Mutating an antibody Fv against a tail fiber assembly protein

The target was a tail fiber assembly protein from Enterobacteriaceae, or possibly one domain of it: MKNFQNFKISTDLTPVQEDLKASFNIEFCEDDQGIDWYHRRAQFAEDTLKFTYDHSGRIIAASSDATMLRPVNLSVAEINMSDVPEAFNGESGEWLFSQGKIIPVPVDALAVATQRRDSEMALASARINSLAEAQDDGDITSEELAELAAWRIYRTALRRLDISTAPEIIWPERP

The starting Fv, with its heavy (H:) and light (L:) chains each numbered sequentially, was: VH: QVQLQQSGPDVVRPGVSVKISCKGSGYNFDDHLIHWVKQSHAKSLEWIGVILIEYDIEKYNQKFKGKAAITVDKSSSTAYLELARLTSEDSAIYYCASLDIEKQDHYWGQGTSVTVSS VL: DIVLTQSPATLSVTPGDSVSLSCRASQTLNNKFHWYQQKSHESPRLLIKYVSELSSGIPSRFSGSGSGTDFTLSINSVETEDFGMYFCQQQGYSFSTFGAGTKLELK

Predicted complex (target, then binder):
């Protein structure tokens, strides 16, 4: 199984490569061994899955046809189709290439819940600040005053939410 | 010992398509360009287009865009020219020619006669 | 587009004569300029590559010269096997142009 690492745009092109680049609008690239992408993609087996991955091992794209891959600033490897996880969907960033295997990126339910709470807190605070400025200016409507109170209740509920029960969280409803 | 072997003659009706093959041997097929050339009954040579096999990239003479399609099968070292919606003006001999990118040498197939007849 | 104009259209000679075939380009060319021979019912055969370089297996009686817009194929002491069509070509990687040809025939 082939694993070609750290493709970069080639900078020291031969005169022939310069002519081909100009004639066909090709962006030449080579791996960390100095071998260009064309020669490397010809070394893959026909009946394997080929995929690109970044420096952290996150899979960016996958195809049985290596010509569909864009290797610049990435590494490219192959794996037997029998070793591809059944759940593998090829979604960028959802999978890792680690120790010769494709594995899912671990889901951190607490981190996901924290990010959602922080995002909702920011949204609520922005709306509360806007309505409070209208109140301070004396131009708030009775509908907006009710909305302000509802957003303050919502933000307080978010602030006091127990996210340690992730993913089993009962989220408050937006006003 | 570079050799290009083309498919045999075709006689076809107007409006159909034809696919001509060009099989290379005696060299590293992927290191070449394959050009296609039309020679009409007036003996004039017209360049149809080219494929850079290494990158599977084609370029066409504007006159042949929509008429001609160039493809390759690297596993069989074979290039193809497909001509669509044939008319009598497409009756000609079609050549493949290989350009060795490194040596800048040219090699020609034996030609394929296409005759469009009602 | 580059246009290649060959002259004369027909050249009638006796074996043993020395001849020159002209190809004029509509604009200045680089050295990617070639000459081909085509005999009746055969594919084109590369004679001269890169203006003046004799292709492998071609007799030394053939030579090429020229630069810019004017190019010449010379045949010193024509032999009976030399009768046929001669084409000039401007060769790019992603395009190519041919002249209309010069017919070399027995007088």
């Amino acid at each position: 199984m082939k694993n070609f690492q750290n493709f970069k745009i080639s900078t020291d092109l031969t005169p022939v490569q310069e002519d081909l680049k100009a004639s066909f609008n090709i962006e030449f690239c080579e791996d960390d061994q100095g071998i260009d992408w064309y020669h490397r993609r010809a070394q893959f087996a026909e009946d394997t899955l080929k995929f690109t991955y970044d420096h952290s091992g996150r899979i960016i794209a996958a195809s049985s046809d290596a010509t569909m891959l864009r290797p610049v600033n990435l590494s490219v490897a192959e794996i037997n189709m029998s070793d591809v996880p059944e759940a593998f969907n090829g979604e960028s960033g959802e999978w890792l290439f680690s120790q010769g295997k494709i594995i899912p990126v671990p889901v951190d339910a607490l981190a996901v819940a924290t990010q959602r709470r922080d995002s909702e807190m920011a949204l609520a605070s922005a709306r509360i600040n806007s309505l409070a400025e209208a109140q301070d200016d004396g131009d708030i409507t009775s509908e907006e005053l009710a909305e302000l109170a509802a957003w303050r209740i919502y933000r307080t509920a978010l602030r006091r939410l127990d996210i340690s029960t992730a993913p089993e969280i009962i989220w408050p409803e937006r006003p | 010992q570079v050799q290009l072997q083309q498919s045999g003659p075709d006689v076809v009706r107007p409006g159909v398509s034809v696919k001509i093959s060009c099989k290379g041997s005696g060299y590293n097929f992927d290191d070449h360009l394959i050009h296609w050339v039309k020679q009409s009954h007036a003996k004039s040579l017209e360049w149809i287009g080219v494929i850079l096999i290494e990158y599977d990239i084609e370029k066409y003479n504007q006159k042949f865009k929509g008429k001609a399609a160039i493809t390759v099968d690297k596993s069989s070292s074979t290039a193809y020219l497909e001509l669509a919606r044939l008319t009598s003006e497409d009756s000609a001999i079609y050549y493949c020619a290989s350009l060795d990118i490194e040596k800048q040498d040219h090699y020609w197939g034996q030609g394929t006669s296409v005759t469009v007849s009602s | 587009d580059i246009v290649l104009t060959q002259s004369p259209a027909t050249l009638s000679v006796t074996p043993g004569d020395s001849v020159s075939l002209s190809c004029r380009a509509s604009q200045t060319l680089n050295n990617k300029f070639h000459w081909y021979q085509q005999k009746s019912h055969e594919s084109p055969r590369l004679l001269i590559k890169y203006v003046s370089e004799l292709s492998s297996g071609i007799p030394s009686r053939f030579s090429g010269s020229g630069s810019g817009t004017d190019f010449t194929l010379s045949i010193n002491s024509v032999e009976t096997e030399d009768f046929g069509m001669y084409f000039c070509q401007q060769q790019g990687y992603s395009f190519s142009t041919f002249g209309a040809g010069t017919k070399l025939e027995l007088k």

All structures and binding outcomes here were predicted computationally, and none was measured.

The first variant was H:Q104->K, in CDR-H3. The starting design had no reliable pose, so the glutamine's partners were unknown. Given this mutation, the model expected greatly improved binding, and the variant became the baseline. The lysine only grazed the target's D19 (unprefixed residues are the target's throughout). A positive charge near that acid may have helped, but so faint a contact hardly explained the gain.

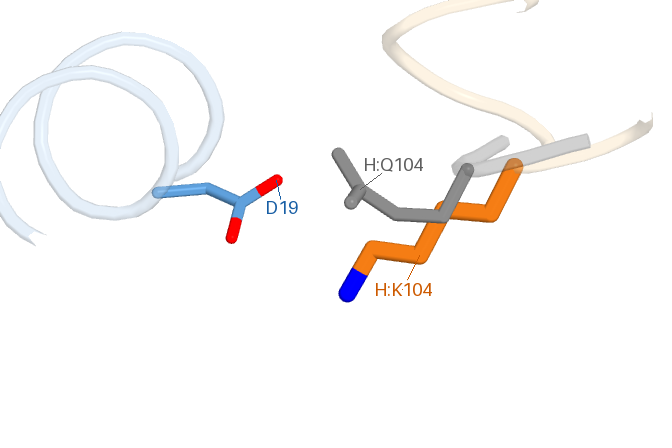
H:Q104->K near D19, with the old binder laid onto the new pose, the old side chain gray, the new one orange and target residues blue. In every panel, a dashed line is a polar contact in that particular model; the text follows the consensus of the predictions, so the two can differ.

In L:K32->Y/L:S94->A, the CDR-L1 lysine had made a salt bridge to D19 and a hydrogen bond to S23, while the CDR-L3 serine had brushed S23. Predicted affinity improved, and both mutations were carried forward. The tyrosine hydrogen-bonded to D19 and lay against D19, A22 and S23. L:A94 made a backbone-to-backbone hydrogen bond with S23 and met F24, as did H:H35. Better nonpolar cover for F24 was a plausible cause, though neither mutation was tested alone.

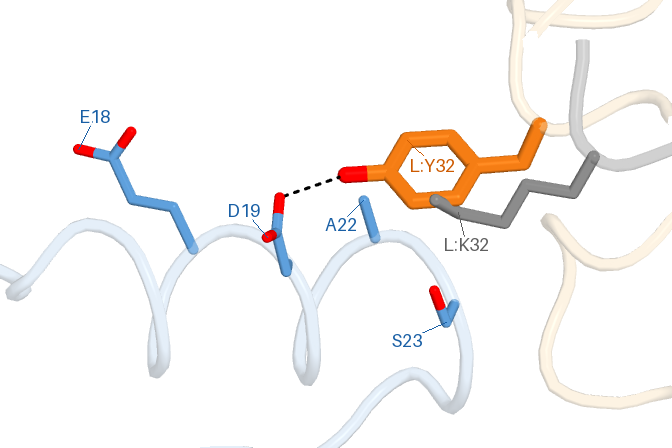
L:K32->Y with the target's E18, D19, A22 and S23.

H:E102->M/L:Q91->W replaced a CDR-H3 glutamate at the edge of V16 and a CDR-L3 glutamine just within reach of S23 and F24. Predicted binding went down, and the baseline stayed. The methionine settled on V16 and the tryptophan on F24, but H:H35 lost F24 and L:Y32 lost A22. The added bulk may have displaced existing packing.

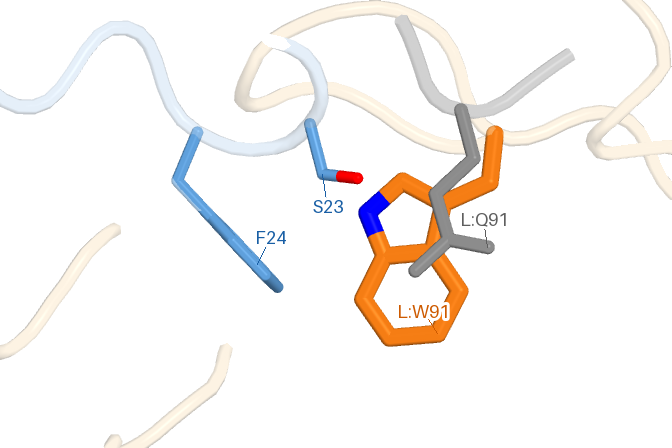
L:Q91->W with the target's S23 and F24.

L:G92->N/L:Y93->L changed neighboring CDR-L3 residues, both in marginal contact with A22 and S23. This variant's predicted affinity stayed about level with the baseline, and it was not kept. The asparagine remained peripheral, the leucine's backbone hydrogen-bonded to that of A22, and L:Q91 reached F24 and the S23 backbone. This edge of the interface seemed to accept new contacts without rewarding them.

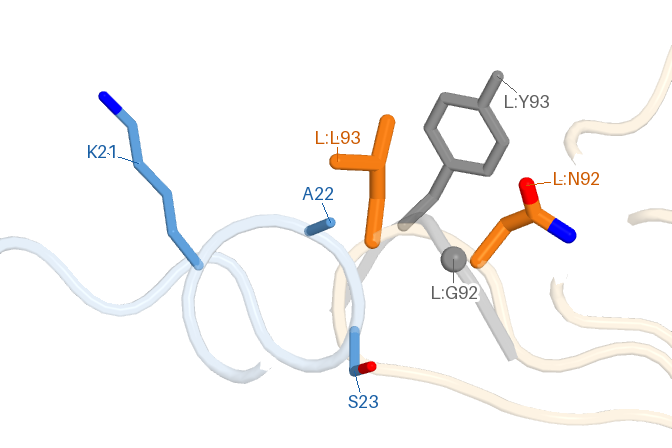
L:G92->N/L:Y93->L with the target's K21, A22 and S23.

In H:L52->D/L:A94->G, the CDR-H2 leucine had nestled against L20, F24 and I26, and the alanine had touched F24 and bonded to the S23 backbone. The pair was predicted to make a far worse binder and was dropped. No dependable pose remained. Putting a carboxylate on a hydrophobic patch was probably costly, and glycine may also have loosened CDR-L3.

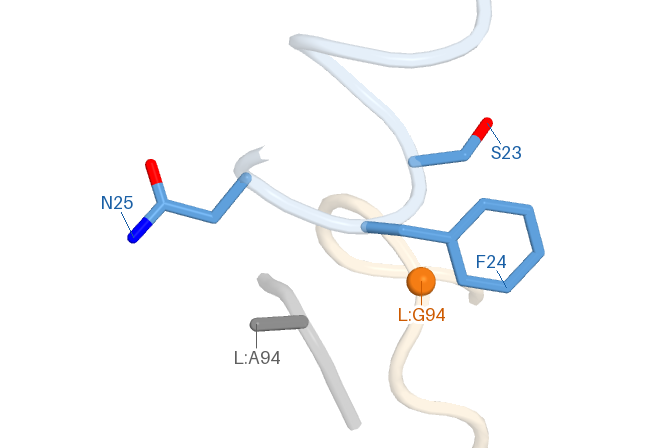
L:A94->G with the target's S23, F24 and N25, the variant laid onto the earlier design's pose.

H:I57->S/L:Y32->D replaced a CDR-H2 isoleucine resting on I26 and Y38, along with the tyrosine covering D19, A22 and S23. The model marked this as strongly affinity-reducing, and the baseline held. The pose shifted: the serine ended up on F24, the aspartate had no lasting partner, and H:E54 left H39 and approached the like-charged D36. Lost hydrophobic bulk and repulsion from D19 could each have contributed.

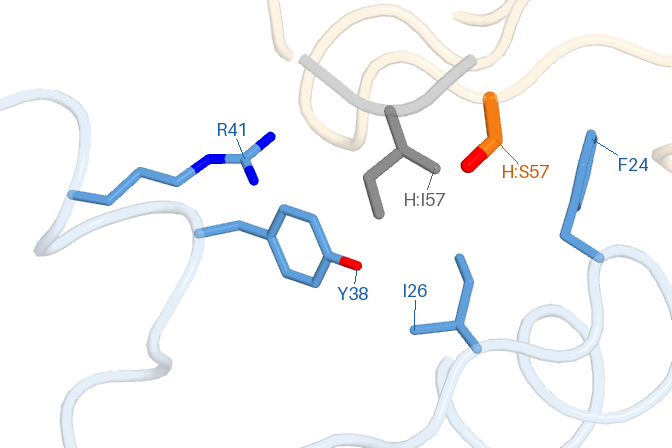
H:I57->S with the target's F24, I26, Y38 and R41.

H:L33->E/L:A94->F altered a CDR-H1 leucine and the CDR-L3 alanine, both in contact with F24. The model expected essentially unaltered binding, so neither mutation was adopted. The glutamate still reached F24 but sat near the negative D19, while the phenylalanine only skimmed S23, F24 and N25, without the backbone bond. These contacts looked poorer and did not explain the tolerance.

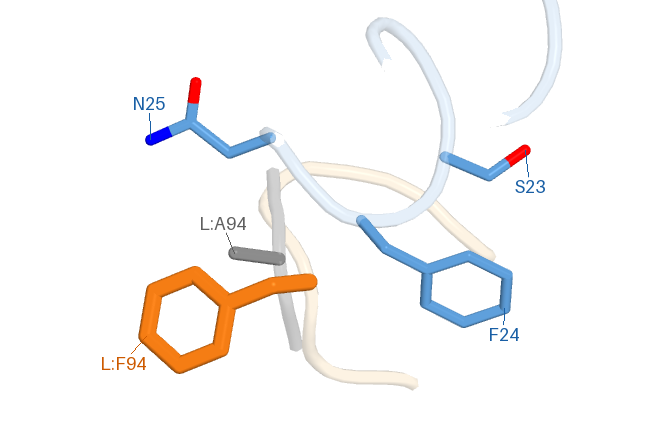
L:A94->F with the target's S23, F24 and N25.

In H:D56->N/L:N30->A, the CDR-H2 aspartate had a backbone hydrogen bond with R41, and the CDR-L1 asparagine had lightly touched A22. Predicted affinity was compromised, and the variant was set aside. H:N56 kept the bond, but L:A30 had no stable contact, L:Y32 lost A22 and its bond to D19, and H:H35 left F24. Either removing a negative charge near R41 or unsettling CDR-L1 might have been responsible.

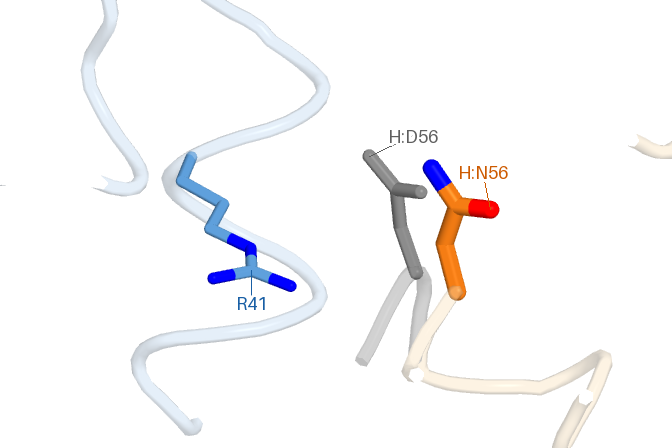
H:D56->N with the target's R41.

H:I57->L/H:E102->Q exchanged the isoleucine on I26 and Y38 and the glutamate bordering V16. Computed binding fell sharply, leaving the baseline in place. The leucine kept both partners and added F24, and the glutamine stayed marginal. However, H:Y55 lost L20 and H:D56 lost its bond to R41, while L:Y93 gained D19 and L20. Different branching at H:57 may have disturbed CDR-H2, although the lost charge at H:102 could not be excluded.

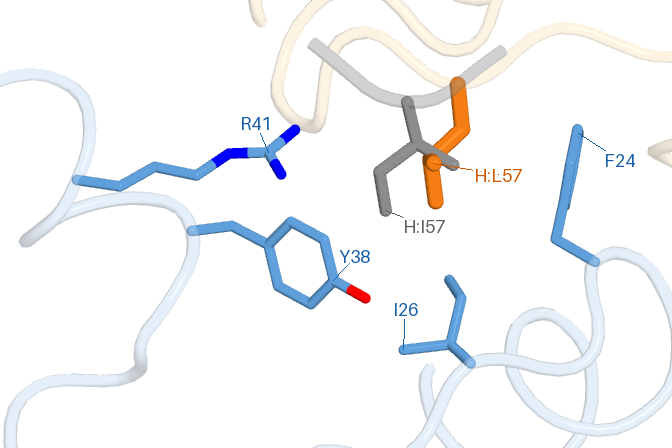
H:I57->L with the target's F24, I26, Y38 and R41.

H:K104->Y/L:G92->I replaced the lysine on the fringe of D19 and the glycine beside A22 and S23. Predicted affinity sank far below the baseline, and the pair was discarded. The model could no longer place the Fv with confidence. This fitted the earlier benefit of H:K104, though a bulky, branched residue at L:92 might also have strained its loop.

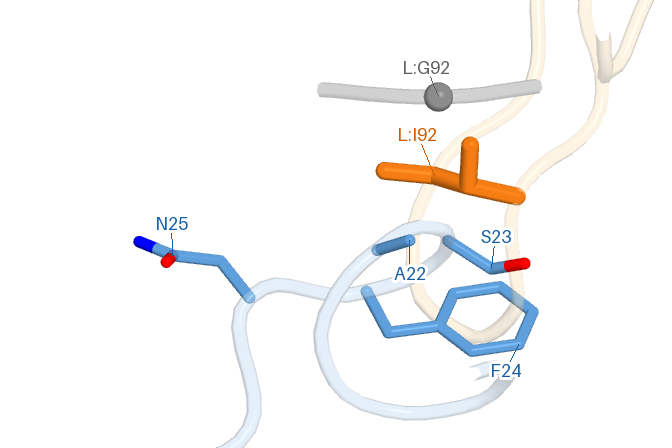
L:G92->I with the target's A22, S23, F24 and N25, the variant laid onto the earlier design's pose.

H:L52->M/L:Y32->K changed the leucine on L20, F24 and I26 and returned the tyrosine bonded to D19 to its original lysine. The prediction was a better binder, and this became the baseline. The methionine kept the same hydrophobic partners, and the lysine recovered its salt bridge to D19 and hydrogen bond to S23. H:Y55 gained D36 and a hydrogen bond to Q17, and H:I101 reached D19, though H:E54 lost its bond to H39. Methionine's flexibility, the restored charge pair or both may have seated the Fv better. The tyrosine was evidently dispensable in this setting.

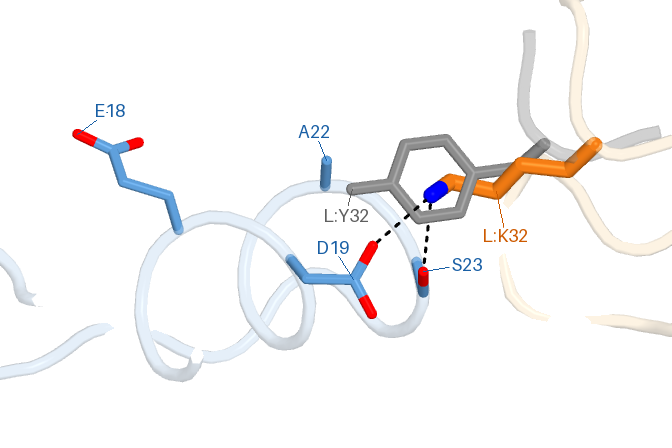
L:Y32->K with the target's E18, D19, A22 and S23.

H:M52->D/H:I57->L changed the CDR-H2 residues that together covered L20, F24, I26 and Y38. The model judged this affinity-reducing, and it was not kept. In a shifted pose, the aspartate retained only L20, while the leucine lay on F24, I26 and Y38. H:L33 lost F24, and H:Y55 lost Q17 and D36. New hydrogen bonds to H39 and the S23 backbone apparently could not make up for weaker hydrophobic packing. Both substitutions had appeared in earlier unfavorable pairs, so the blame could not be divided.

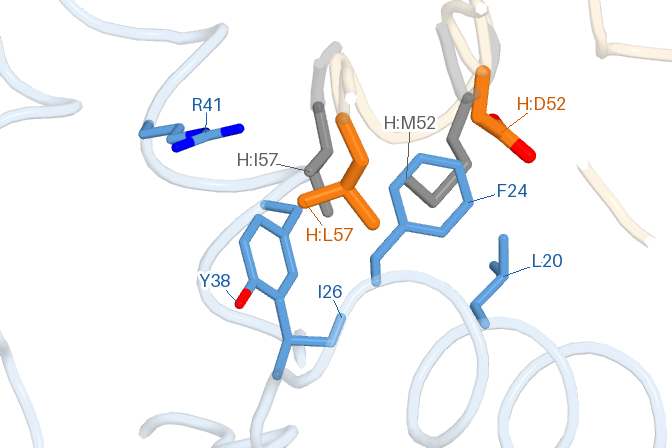
H:M52->D/H:I57->L with the target's L20, F24, I26, Y38 and R41.

In H:K59->L/H:I101->Y, the CDR-H2 lysine had leaned on F24 and the CDR-H3 isoleucine on D19 and L20. The model expected diminished binding, and the baseline was retained. The leucine still met F24, and the tyrosine kept D19 and L20 while adding V16 and a hydrogen bond to D19. The richer contacts gave no explanation for the decline.

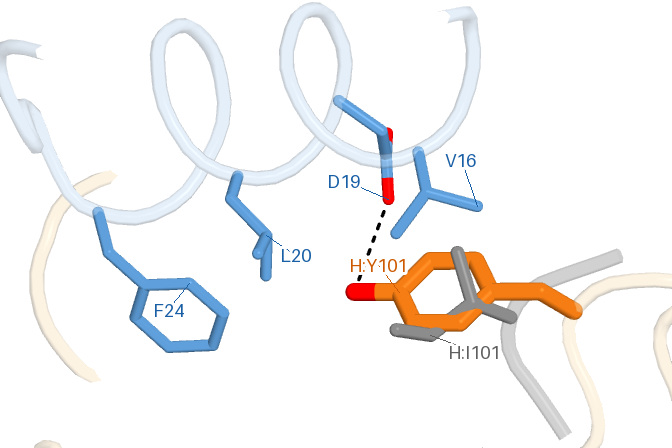
H:I101->Y with the target's V16, D19, L20 and F24.

H:L33->R replaced only the CDR-H1 leucine, which in this baseline lay against L20 and F24. Predicted affinity was reduced, so the leucine stayed. The arginine kept those partners and formed a salt bridge to D19, but H:I101 lost D19 and L20, and H:E102 came close to the like-charged D19. The salt bridge probably cost more in CDR-H3 packing than it returned.

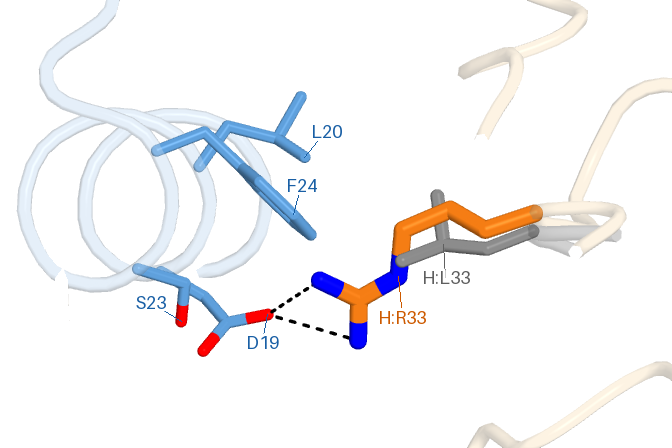
H:L33->R with the target's D19, L20, S23 and F24.

H:L33->I put an isomer in place of the same leucine on L20 and F24. Predicted binding stayed about where it was, and the baseline was unchanged. The isoleucine made only glancing contact with both residues. Together with the tolerated glutamate, this suggested that close packing here mattered less than leaving the neighbors undisturbed.

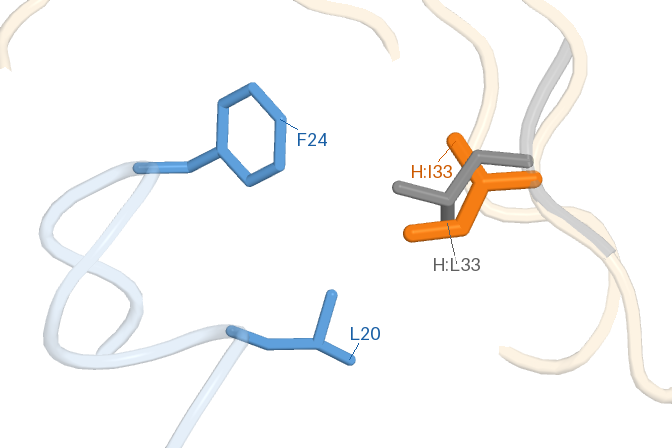
H:L33->I with the target's L20 and F24.

The best design overall came from the H:L52->M/L:Y32->K variant and differed from the start by H:L52->M/H:Q104->K/L:S94->A. It was predicted to bind far better than the starting Fv, with an interface modelled at moderate confidence.

Its sequence was: VH: QVQLQQSGPDVVRPGVSVKISCKGSGYNFDDHLIHWVKQSHAKSLEWIGVIMIEYDIEKYNQKFKGKAAITVDKSSSTAYLELARLTSEDSAIYYCASLDIEKKDHYWGQGTSVTVSS VL: DIVLTQSPATLSVTPGDSVSLSCRASQTLNNKFHWYQQKSHESPRLLIKYVSELSSGIPSRFSGSGSGTDFTLSINSVETEDFGMYFCQQQGYAFSTFGAGTKLELK

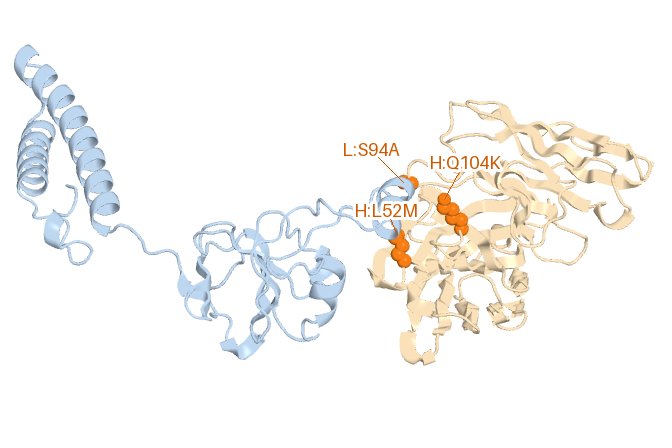
The whole final complex, with the target pale blue, the binder pale orange and side chains that differ from the start as orange spheres.

Taken together, the predictions favored nonpolar cover for the target's L20, F24, I26 and Y38, supplied mostly by CDR-H2. That meant methionine or leucine at H:52 and isoleucine at H:57, supported around F24 by H:V50, H:K59 and the more forgiving H:L33. The aromatic H:Y55 spanned L20, F28, D36, Y38 and H39 and hydrogen-bonded to Q17, although it was never varied. It and H:D56 made backbone hydrogen bonds with R41, while H:E54 rested on H39. Around D19, the predictions favored lysine at L:32 for the salt bridge, isoleucine at H:101 for packing, and lysine at H:104, the only mutation that helped on its own.

They disfavored variants with aspartate at H:52 or L:32, serine or leucine at H:57, bulky aromatics at L:91 or H:101, or loss of H:D56, H:E102 or H:K104, though all of those verdicts came from paired mutations. Arginine at H:33 was unfavorable by itself, suggesting that even a salt bridge to D19 was best avoided if it displaced existing packing.